# Reading an antibody interface on a Barwin-like endoglucanase

A proline, whose ring offers a rigid nonpolar surface, sits among the charged and polar residues of this site. The target is a Barwin-like endoglucanase from Conidiobolus coronatus, and the binder is an antibody Fv. Nothing here comes from binding measurements; every structure and outcome is computed.

Target: MRLISLLSTLLSSNYTIAASIGELKGSQLISWLNYQNMDSNSKQSPPSCGYDYSKLDLNRVTAVEGLNKSQCGACLKVTNPTSNNEVYVLVIDMGGKGLDLSESSYTKLFNTTDQPLRAEWETVDNSFCDGILKY

Starting binder: VH: EVQLQQSGPELVKPGASVKMSCKASGYTFTNYDINWVKQSHGKSLEWIGRINPKTGSTFYNQKFKGKATLTVDKSSRTAHMELRSLTSADSALYFCVRYLQTKYFFRSYWGQGTTVTVSS VL: DILLTQSPAILSVSPGERVSFSCRASQSVEDVLHWYQQRTNGSPRLVIKYANELDSGIPSRFSGSGSGTDFTLSINSVESEDIADYYCQQTGDEVKTFGGGTKLEIK

Backbone model:
Amino acid sequence: MRLISLLSTLLSSNYTIAASIGELKGSQLISWLNYQNMDSNSKQSPPSCGYDYSKLDLNRVTAVEGLNKSQCGACLKVTNPTSNNEVYVLVIDMGGKGLDLSESSYTKLFNTTDQPLRAEWETVDNSFCDGILKY
Amino acid sequence: EVQLQQSGPELVKPGASVKMSCKASGYTFTNYDINWVKQSHGKSLEWIGRINPKTGSTFYNQKFKGKATLTVDKSSRTAHMELRSLTSADSALYFCVRYLQTKYFFRSYWGQGTTVTVSS
Amino acid sequence: DILLTQSPAILSVSPGERVSFSCRASQSVEDVLHWYQQRTNGSPRLVIKYANELDSGIPSRFSGSGSGTDFTLSINSVESEDIADYYCQQTGDEVKTFGGGTKLEIK
Repeated sequence: MRLISLLSTLLSSNYTIAASIGELKGSQLISWLNYQNMDSNSKQSPPSCGYDYSKLDLNRVTAVEGLNKSQCGACLKVTNPTSNNEVYVLVIDMGGKGLDLSESSYTKLFNTTDQPLRAEWETVDNSFCDGILKY
Repeated sequence: EVQLQQSGPELVKPGASVKMSCKASGYTFTNYDINWVKQSHGKSLEWIGRINPKTGSTFYNQKFKGKATLTVDKSSRTAHMELRSLTSADSALYFCVRYLQTKYFFRSYWGQGTTVTVSS
Repeated sequence: DILLTQSPAILSVSPGERVSFSCRASQSVEDVLHWYQQRTNGSPRLVIKYANELDSGIPSRFSGSGSGTDFTLSINSVESEDIADYYCQQTGDEVKTFGGGTKLEIK
């Protein structure tokens, strides 16, 4: 929400509601994981952000190195700086080197499975990740 | 055993085009990109680009866009590079290269090179 | 593009001496930097991969160190068979780049 009581201040400041999701920005070499073919033991251990894997579009998710809990659920625009290809992925887990993208997002970004490769990312409006979390 | 066998030397006139080949064996051809590297007489190495043999998708070093064209023939397991509008600056040794790059592992496999000589 | 600067251009040493090759990147490549040996009329041969890992079949007198932007290849006791040109390569960027090379000579 939102939800601060002073309405006139909220409207004039254009930052009336504190951001509920921590921002991320990075420029590092990134990797990929095959989230869809994780073994059954790995599936029983939920990702750090507490999502149920069955409720996610596993083609559009990522882990983040050194993730802060406030950054869970951020929507990242990930850019290949050489081609300017972009993908939009939901942050669900801590881990990886820079990022651990879904394999399908990584190959859309680079057109190769070679890893690691350099990418850039930043948090964007969560509407770019609509449909990744089912419900 | 991975092997990349390149076509023989080419002597060509300025303004012409040349097409060289790189025949792969010892692995599943469509599973790995073929990369191309130029080695000039001063021994400098420049990466030209890569082609994904499964999809035909290419990616070029900006310096070689418009100069080099990469293609594959899956049935013969052969990659090709065409150089157009040749000048003396294009005289060089050209390698095809296959990389294996994972989080934990790196290998490179080089052809023997194709010498291109541009002379009037 | 990530520029790799190798120095010096030529290393001239006596057999048995220790020699070091320098490679500096214009921006971080983390550890995704490799070293090649190229003998006269040969194709490049991988020596060190991922900054510090010895490739299979390479003598233990070769070693690599560094990360980020500054990398070193070392030979702790140079032998005559080590006469070659040495190149660094980064493959952490989509556009792969090589250093300008360092020639190793034996006095």

Numbering runs sequentially along each chain. Binder residues are marked heavy or light; all others belong to the target. Each mutant is compared with the parent sequence, the best design so far.

## Heavy Arg50 to Met, heavy Lys103 to Arg

Heavy Arg50 hydrogen-bonds to the Phe110 backbone, and heavy Lys103 forms a salt bridge with Asp100. Should this mutant bind worse than its parent?

Prediction: No, it should bind better, and it becomes the parent sequence. Heavy Met50 only grazes Asn111 and Thr112, while heavy Arg103 brushes Ser31, Lys97 and Gln115. These sparse contacts do not explain the gain.

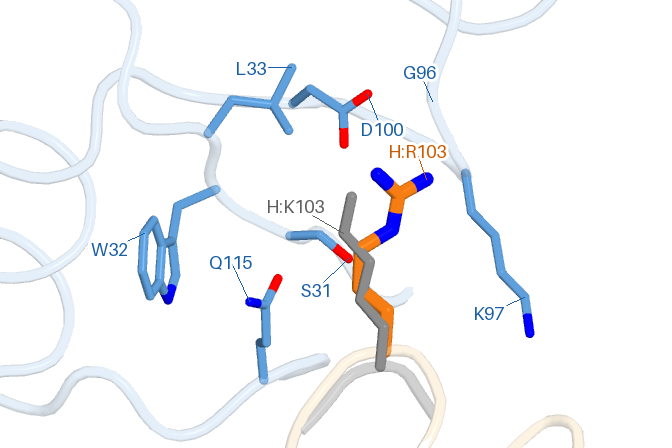
Heavy Lys103 (gray) to Arg (orange), with target Ser31, Lys97, Asp100 and Gln115 in blue. Throughout, dashed lines are the polar contacts of just the one model drawn; some don't hold up in repeat predictions, and the text doesn't count them.

## Heavy Gln101 to His, heavy Thr102 to Arg, light Glu30 to Asp

Heavy Gln101 lies against Asp114 and Gln115 and hydrogen-bonds to the Gln115 and Pro116 backbone, which heavy Thr102 skirts. Light Glu30 touches Leu29 and bonds to its backbone. Is this a downgrade?

Prediction: Yes, a large one, with no reliable pose. Changes in side-chain shape and reach may disrupt those backbone bonds.

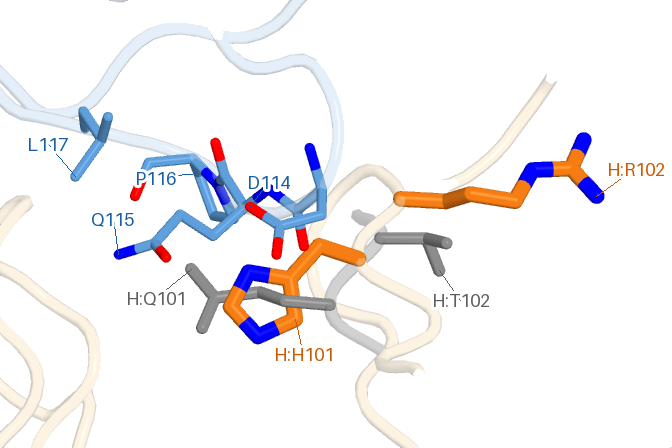
Heavy Gln101 to His and Thr102 to Arg, near Asp114, Gln115 and Pro116.

## Heavy Ser57 to Arg, heavy Arg103 to Tyr

In CDR-H2, heavy Ser57 hydrogen-bonds to Asn111; in CDR-H3, heavy Arg103 brushes Ser31, Lys97 and Gln115. Does the mutant at least match its parent?

Prediction: No, it falls short. Heavy Arg57 keeps the bond and heavy Tyr103 presses closer to the same neighbours, but heavy Asp33 loses a hydrogen bond to Thr112, which may offset the added contact.

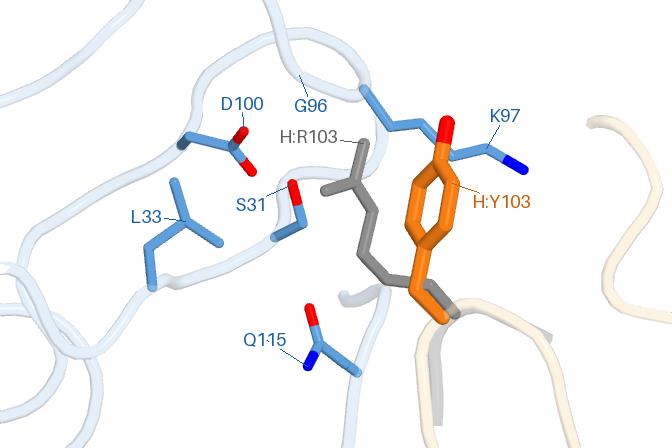
Heavy Arg103 to Tyr, near Ser31, Lys97 and Gln115.

## Heavy Arg103 to Ser, light Asp93 to Tyr

Heavy Arg103 makes only glancing contacts, whereas light Asp93 bonds to Thr82 and pairs with Arg118. Should binding weaken?

Prediction: Yes, greatly, and the pose becomes uncertain. Tyrosine cannot supply that salt bridge, which may contribute.

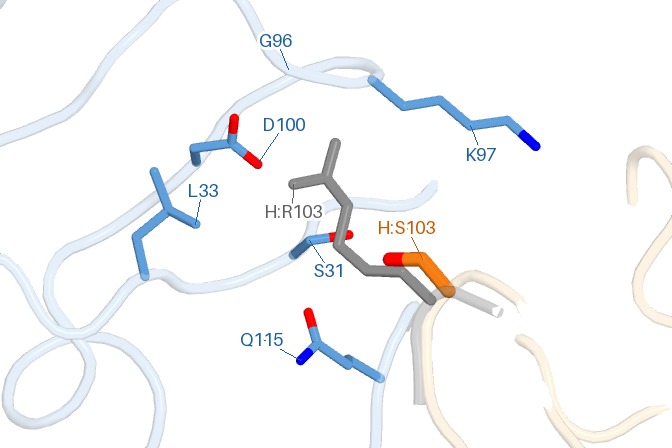
Heavy Arg103 to Ser, laid onto the parent's pose near Ser31, Lys97 and Gln115.

## Heavy Asp33 to Glu, heavy Thr55 to Gln, light Gly92 to Pro

Heavy Asp33 bonds to Thr112 beside the like-charged Asp114, and heavy Thr55 has no steady contact. Light Gly92 makes a backbone-to-backbone hydrogen bond with Arg118. Is this a step down?

Prediction: Yes, a steep one, without a trustworthy pose. Proline lacks an amide hydrogen and restricts the backbone, so it could disturb the Arg118 bond.

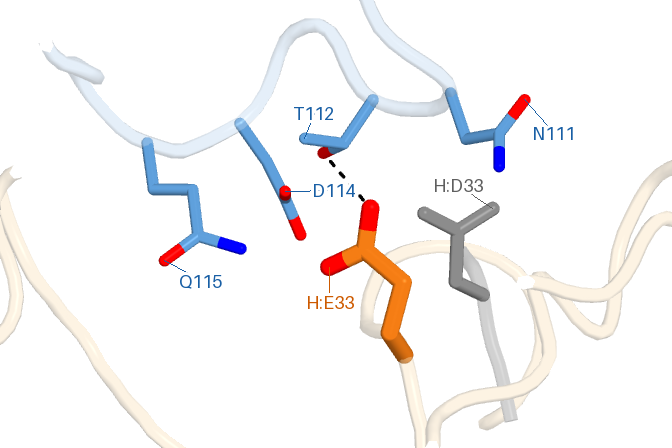
Heavy Asp33 to Glu, near Thr112 and Asp114.

## Light Tyr50 to Trp, light Gly92 to Ser, light Asp93 to Asn

Light Tyr50 grazes Gln115 and Pro116, while light Gly92 and Asp93 both hold Arg118. Does the mutant clear the parent's bar?

Prediction: No, it falls far short and cannot be placed with confidence. Added bulk and lost charge are both plausible causes.

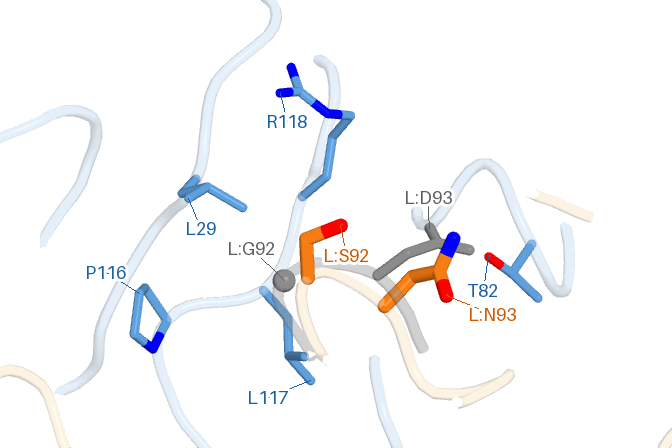
Light Gly92 to Ser and Asp93 to Asn, near Thr82, Pro116 and Arg118.

## Heavy Thr102 to Tyr, light Val32 to Leu

Heavy Thr102 skirts Gln115 and Pro116, and light Val32 rests against Leu29 and Pro116. Should this mutant bind less well?

Prediction: Yes, far less well, with an unresolved pose. Both side chains grow, perhaps crowding Pro116.

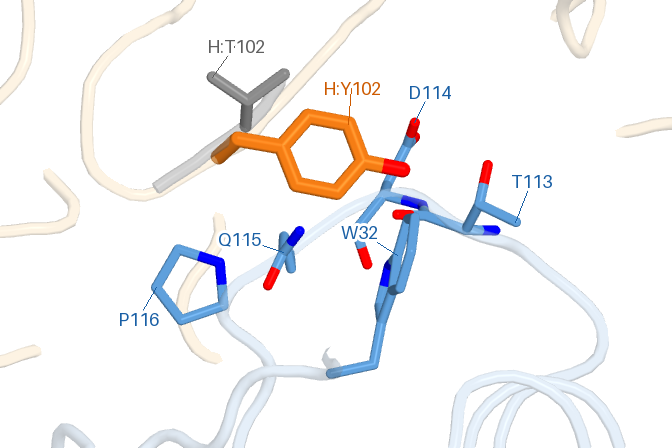
Heavy Thr102 to Tyr, laid onto the parent's pose near Gln115 and Pro116.

## Heavy Tyr99 to Glu, light Glu30 to Asp

Heavy Tyr99 has no lasting target contact; light Glu30 reaches the Leu29 backbone. Does this count as a downgrade?

Prediction: Yes, a large one, and no dependable pose emerges. Aspartate may be too short, or the tyrosine may support the binder's own loop.

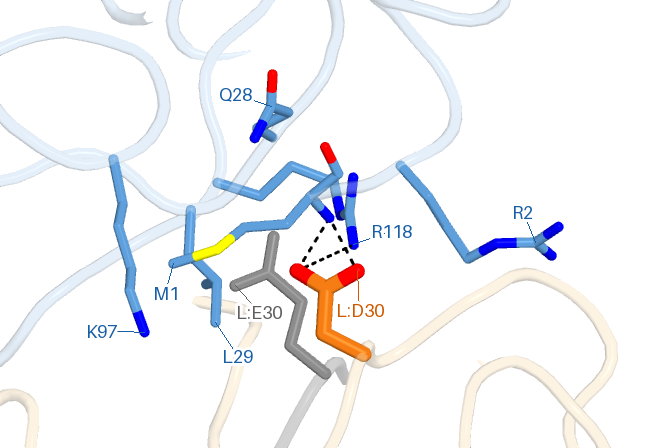
Light Glu30 to Asp, near Gln28, Leu29 and Arg118.

## Heavy Leu100 to Glu, light Tyr50 to Gly, light Glu94 to Leu

Heavy Leu100 has no steady contact, light Tyr50 grazes Gln115 and Pro116, and light Glu94 hydrogen-bonds to Asn80. Is the mutant at least as good as its parent?

Prediction: Yes, it far surpasses it and becomes the parent sequence. The pose shifts, and light Leu94 meets Leu117, while heavy Glu100 and light Gly50 make no steady contact. Heavy Met50 now lies against Asp114, heavy Thr102 against Gln115 and heavy Arg103 against Leu29. Heavy-chain contacts with Thr82 and Thr112 are lost, as is that of heavy Gln101 with Asp114. Pairing nonpolar leucines and removing a bulky ring may favor this fit, but no replacement can be credited alone.

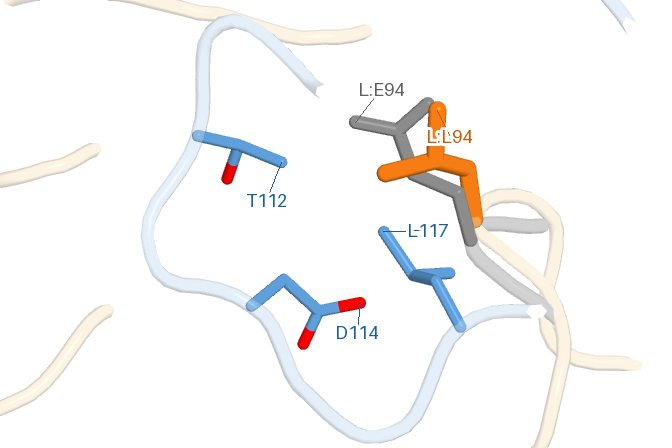
Light Glu94 to Leu, with the old binder laid onto the new pose near Asp114 and Leu117.

## Light Val32 to Ile, light Lys96 to Asp

Light Val32 rests against Leu29 and Pro116, and light Lys96 forms a salt bridge with Asp114. Should binding suffer?

Prediction: Yes, severely, leaving the pose in doubt. Reversing the charge probably turns attraction to Asp114 into repulsion, though isoleucine's bulk may also matter.

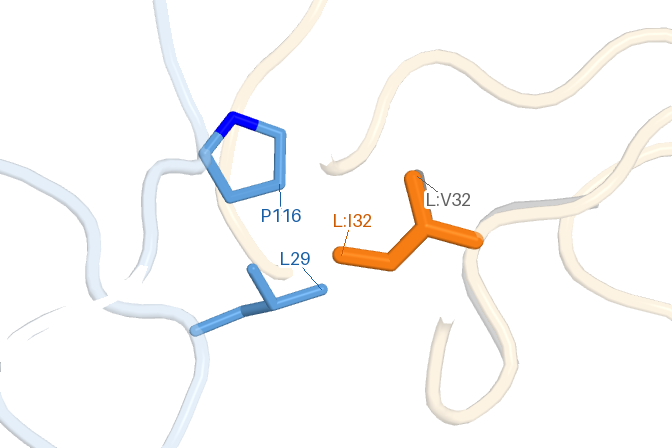
Light Val32 to Ile, laid onto the parent's pose near Leu29 and Pro116.

## Heavy Met50 to Tyr, light Gly92 to Trp, light Asp93 to Lys

Heavy Met50 contacts Asp114, while light Gly92 and Asp93 now just skim the Pro116 and Leu117 stretch. Is this a step backward?

Prediction: Yes, a large one, with no credible pose. There may be too little room for the new rings.

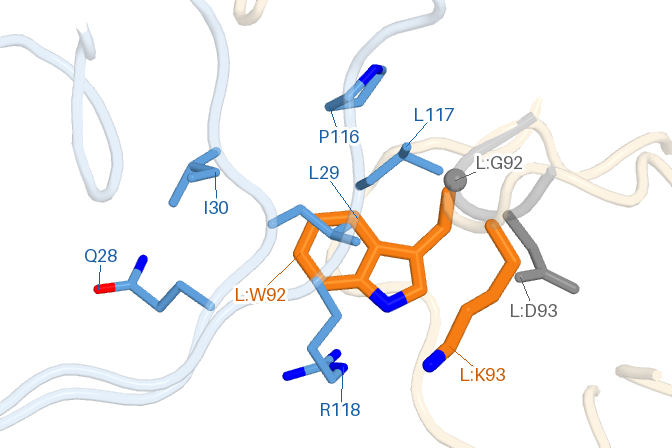
Light Gly92 to Trp and Asp93 to Lys, laid onto the parent's pose near Leu29, Pro116 and Leu117.

## Heavy Tyr104 to Phe, light Ser28 to Asp, light Gly92 to Asp

Heavy Tyr104 nestles against Gly96, Lys97 and Asp100, hydrogen-bonding to Asp100 and the backbone of the other two. Light Ser28 bonds through its backbone to Arg118, and light Gly92 skims Pro116. Does the mutant meet the parent's standard?

Prediction: No, it misses widely, and its placement is uncertain. Phenylalanine lacks the hydrogen-bonding hydroxyl, one likely cost among several.

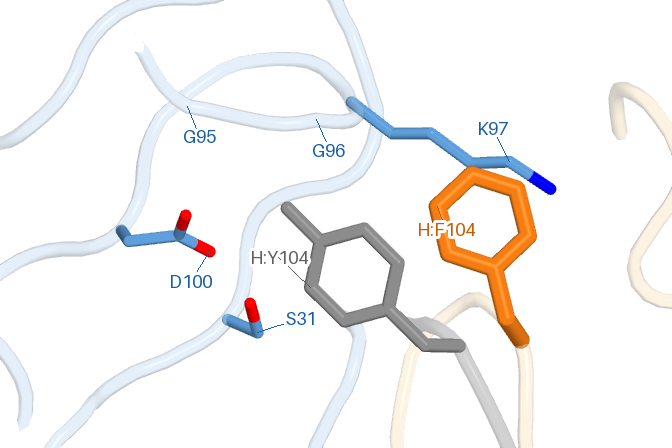
Heavy Tyr104 to Phe, laid onto the parent's pose near Gly96, Lys97 and Asp100.

## Light Val29 to Arg, light Gly92 to Met

Both original residues brush Leu29, and light Gly92 also skims Pro116 and Leu117. Should this mutant bind worse?

Prediction: Yes, much worse, with no reliable pose. Slight contact need not mean spare room, and long side chains may distort these loops.

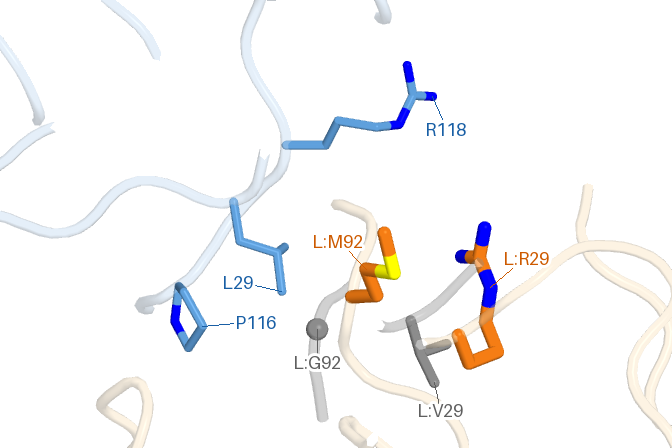
Light Val29 to Arg and Gly92 to Met, near Leu29, Pro116 and Arg118.

## Heavy Thr102 to His, light Gly92 to Ile, light Leu94 to Pro

Heavy Thr102 lies against Gln115, light Gly92 skims Pro116, and light Leu94 meets Leu117. Is this a downgrade?

Prediction: Yes, a large one, and the pose is unresolved. Isoleucine and proline both restrict the backbone and could reshape CDR-L3.

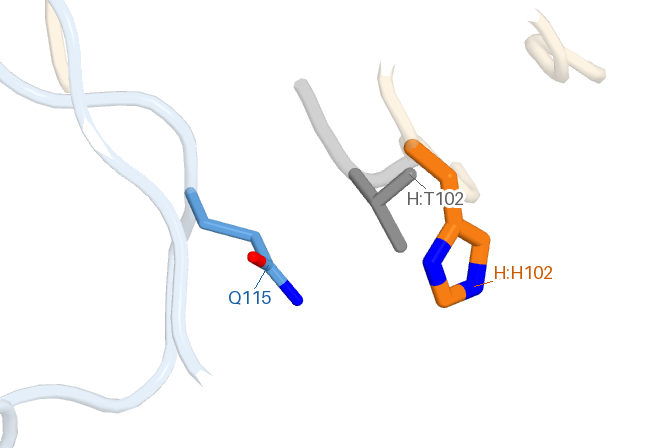
Heavy Thr102 to His, laid onto the parent's pose near Gln115.

## Heavy Phe59 to Gln, heavy Tyr104 to Lys

Heavy Phe59 has no steady contact, while heavy Tyr104 engages Gly96, Lys97 and Asp100. Does the mutant keep up with its parent?

Prediction: No, it falls short. The pose shifts and heavy Gln59 bonds to the Phe110 backbone, but heavy Lys104 finds no lasting partner. Regained Thr112 contacts apparently cannot replace those of the tyrosine.

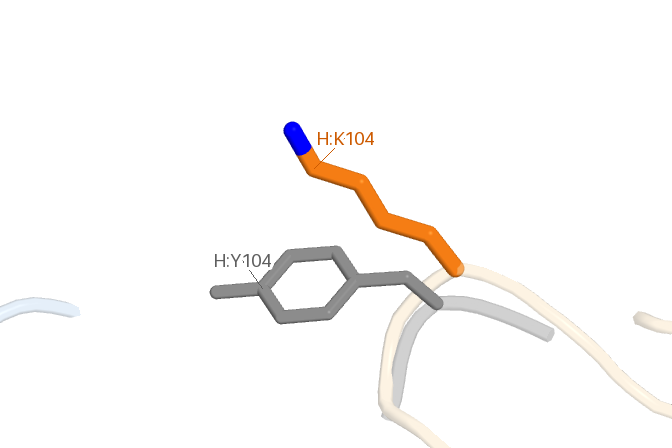
Heavy Tyr104 to Lys, with the old binder laid onto the new pose.

## Heavy Arg103 to Lys, light Ser28 to Arg, light Leu94 to Tyr

Heavy Arg103 lies against Leu29, Pro116 and the like-charged Lys97. Light Ser28 bonds to Arg118, and light Leu94 meets Leu117. Should binding weaken?

Prediction: Yes, greatly. In a shifted pose, heavy Lys103 pairs with Asp100 and light Tyr94 reaches Asn80, Thr82, Phe110 and Leu117. However, light Arg28 only grazes Arg118, heavy Thr102 leaves Gln115, and heavy Tyr104 leaves Gly96. The new contacts may come at the expense of the overall fit.

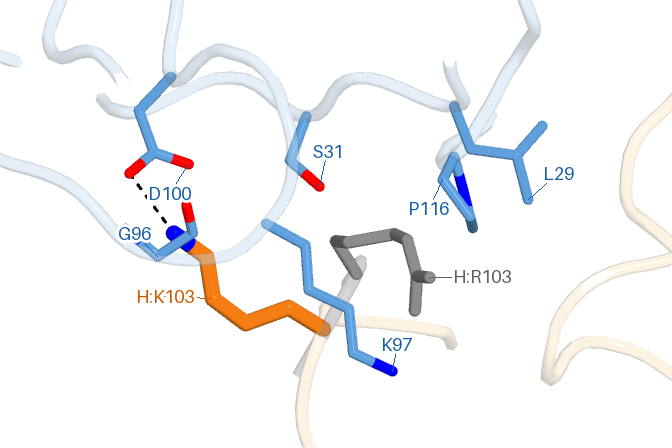
Heavy Arg103 to Lys, near Leu29, Lys97, Asp100 and Pro116.

## Heavy Thr102 to Asp, heavy Tyr104 to Phe, light Leu94 to Ile

Heavy Thr102 contacts Gln115, heavy Tyr104 holds the Gly96 loop and Asp100, and light Leu94 meets Leu117. Is this a step down?

Prediction: Yes, a downgrade. As the pose shifts, heavy Asp102 adds a backbone bond with Gln115 and light Ile94 moves to Thr82. Heavy Phe104 loses steady contact, and light Glu30 loses its salt bridge with Arg118. The missing hydroxyl is again a suspect.

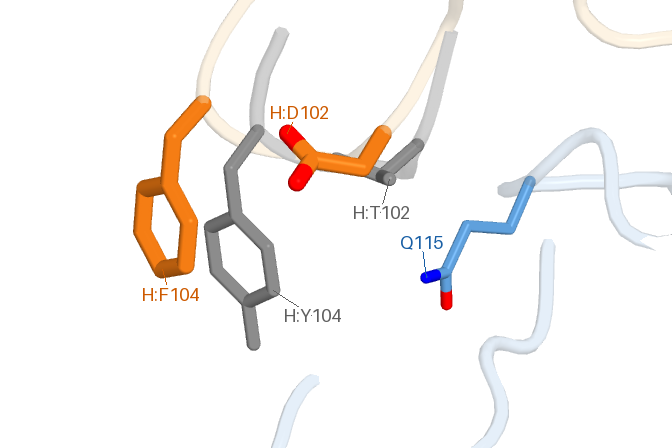
Heavy Thr102 to Asp and Tyr104 to Phe, with the old binder laid onto the new pose near Gln115.

## What this target wants

The best design carries heavy Arg50 to Met, Leu100 to Glu and Lys103 to Arg, with light Tyr50 to Gly and Glu94 to Leu. It is predicted to bind far better than the start, with a confidently modelled interface.

Final binder: VH: EVQLQQSGPELVKPGASVKMSCKASGYTFTNYDINWVKQSHGKSLEWIGMINPKTGSTFYNQKFKGKATLTVDKSSRTAHMELRSLTSADSALYFCVRYEQTRYFFRSYWGQGTTVTVSS VL: DILLTQSPAILSVSPGERVSFSCRASQSVEDVLHWYQQRTNGSPRLVIKGANELDSGIPSRFSGSGSGTDFTLSINSVESEDIADYYCQQTGDLVKTFGGGTKLEIK

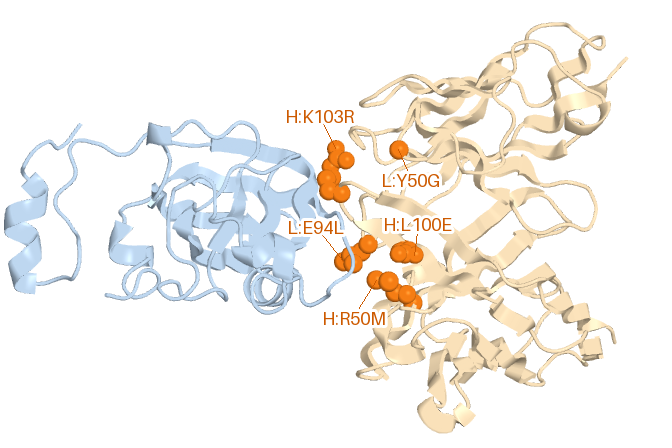
The final complex, with the target pale blue, the binder pale orange and changed side chains as orange spheres.

The predictions favor a nonpolar centre: light Val32 against Leu29 and Pro116, and light Leu94 against Leu117. Heavy Gln101, Thr102 and Arg103 cover Gln115 and Pro116, heavy Met50 rests on Asp114, and heavy Tyr104 offers a ring and hydroxyl to Gly96, Lys97 and Asp100. Around these, they favor complementary charges: light Glu30 for Arg118, light Asp31 for Lys97, and light Lys96 for Asp114.

They disfavor replacing light Gly92, enlarging light Val32 or heavy Thr102, shortening light Glu30, reversing the charge of light Lys96, and giving up heavy Tyr104. Because replacements always come in groups, each warning is an inference. They also favor judging the whole fit, since a mutant can gain a salt bridge and still be predicted to bind much worse.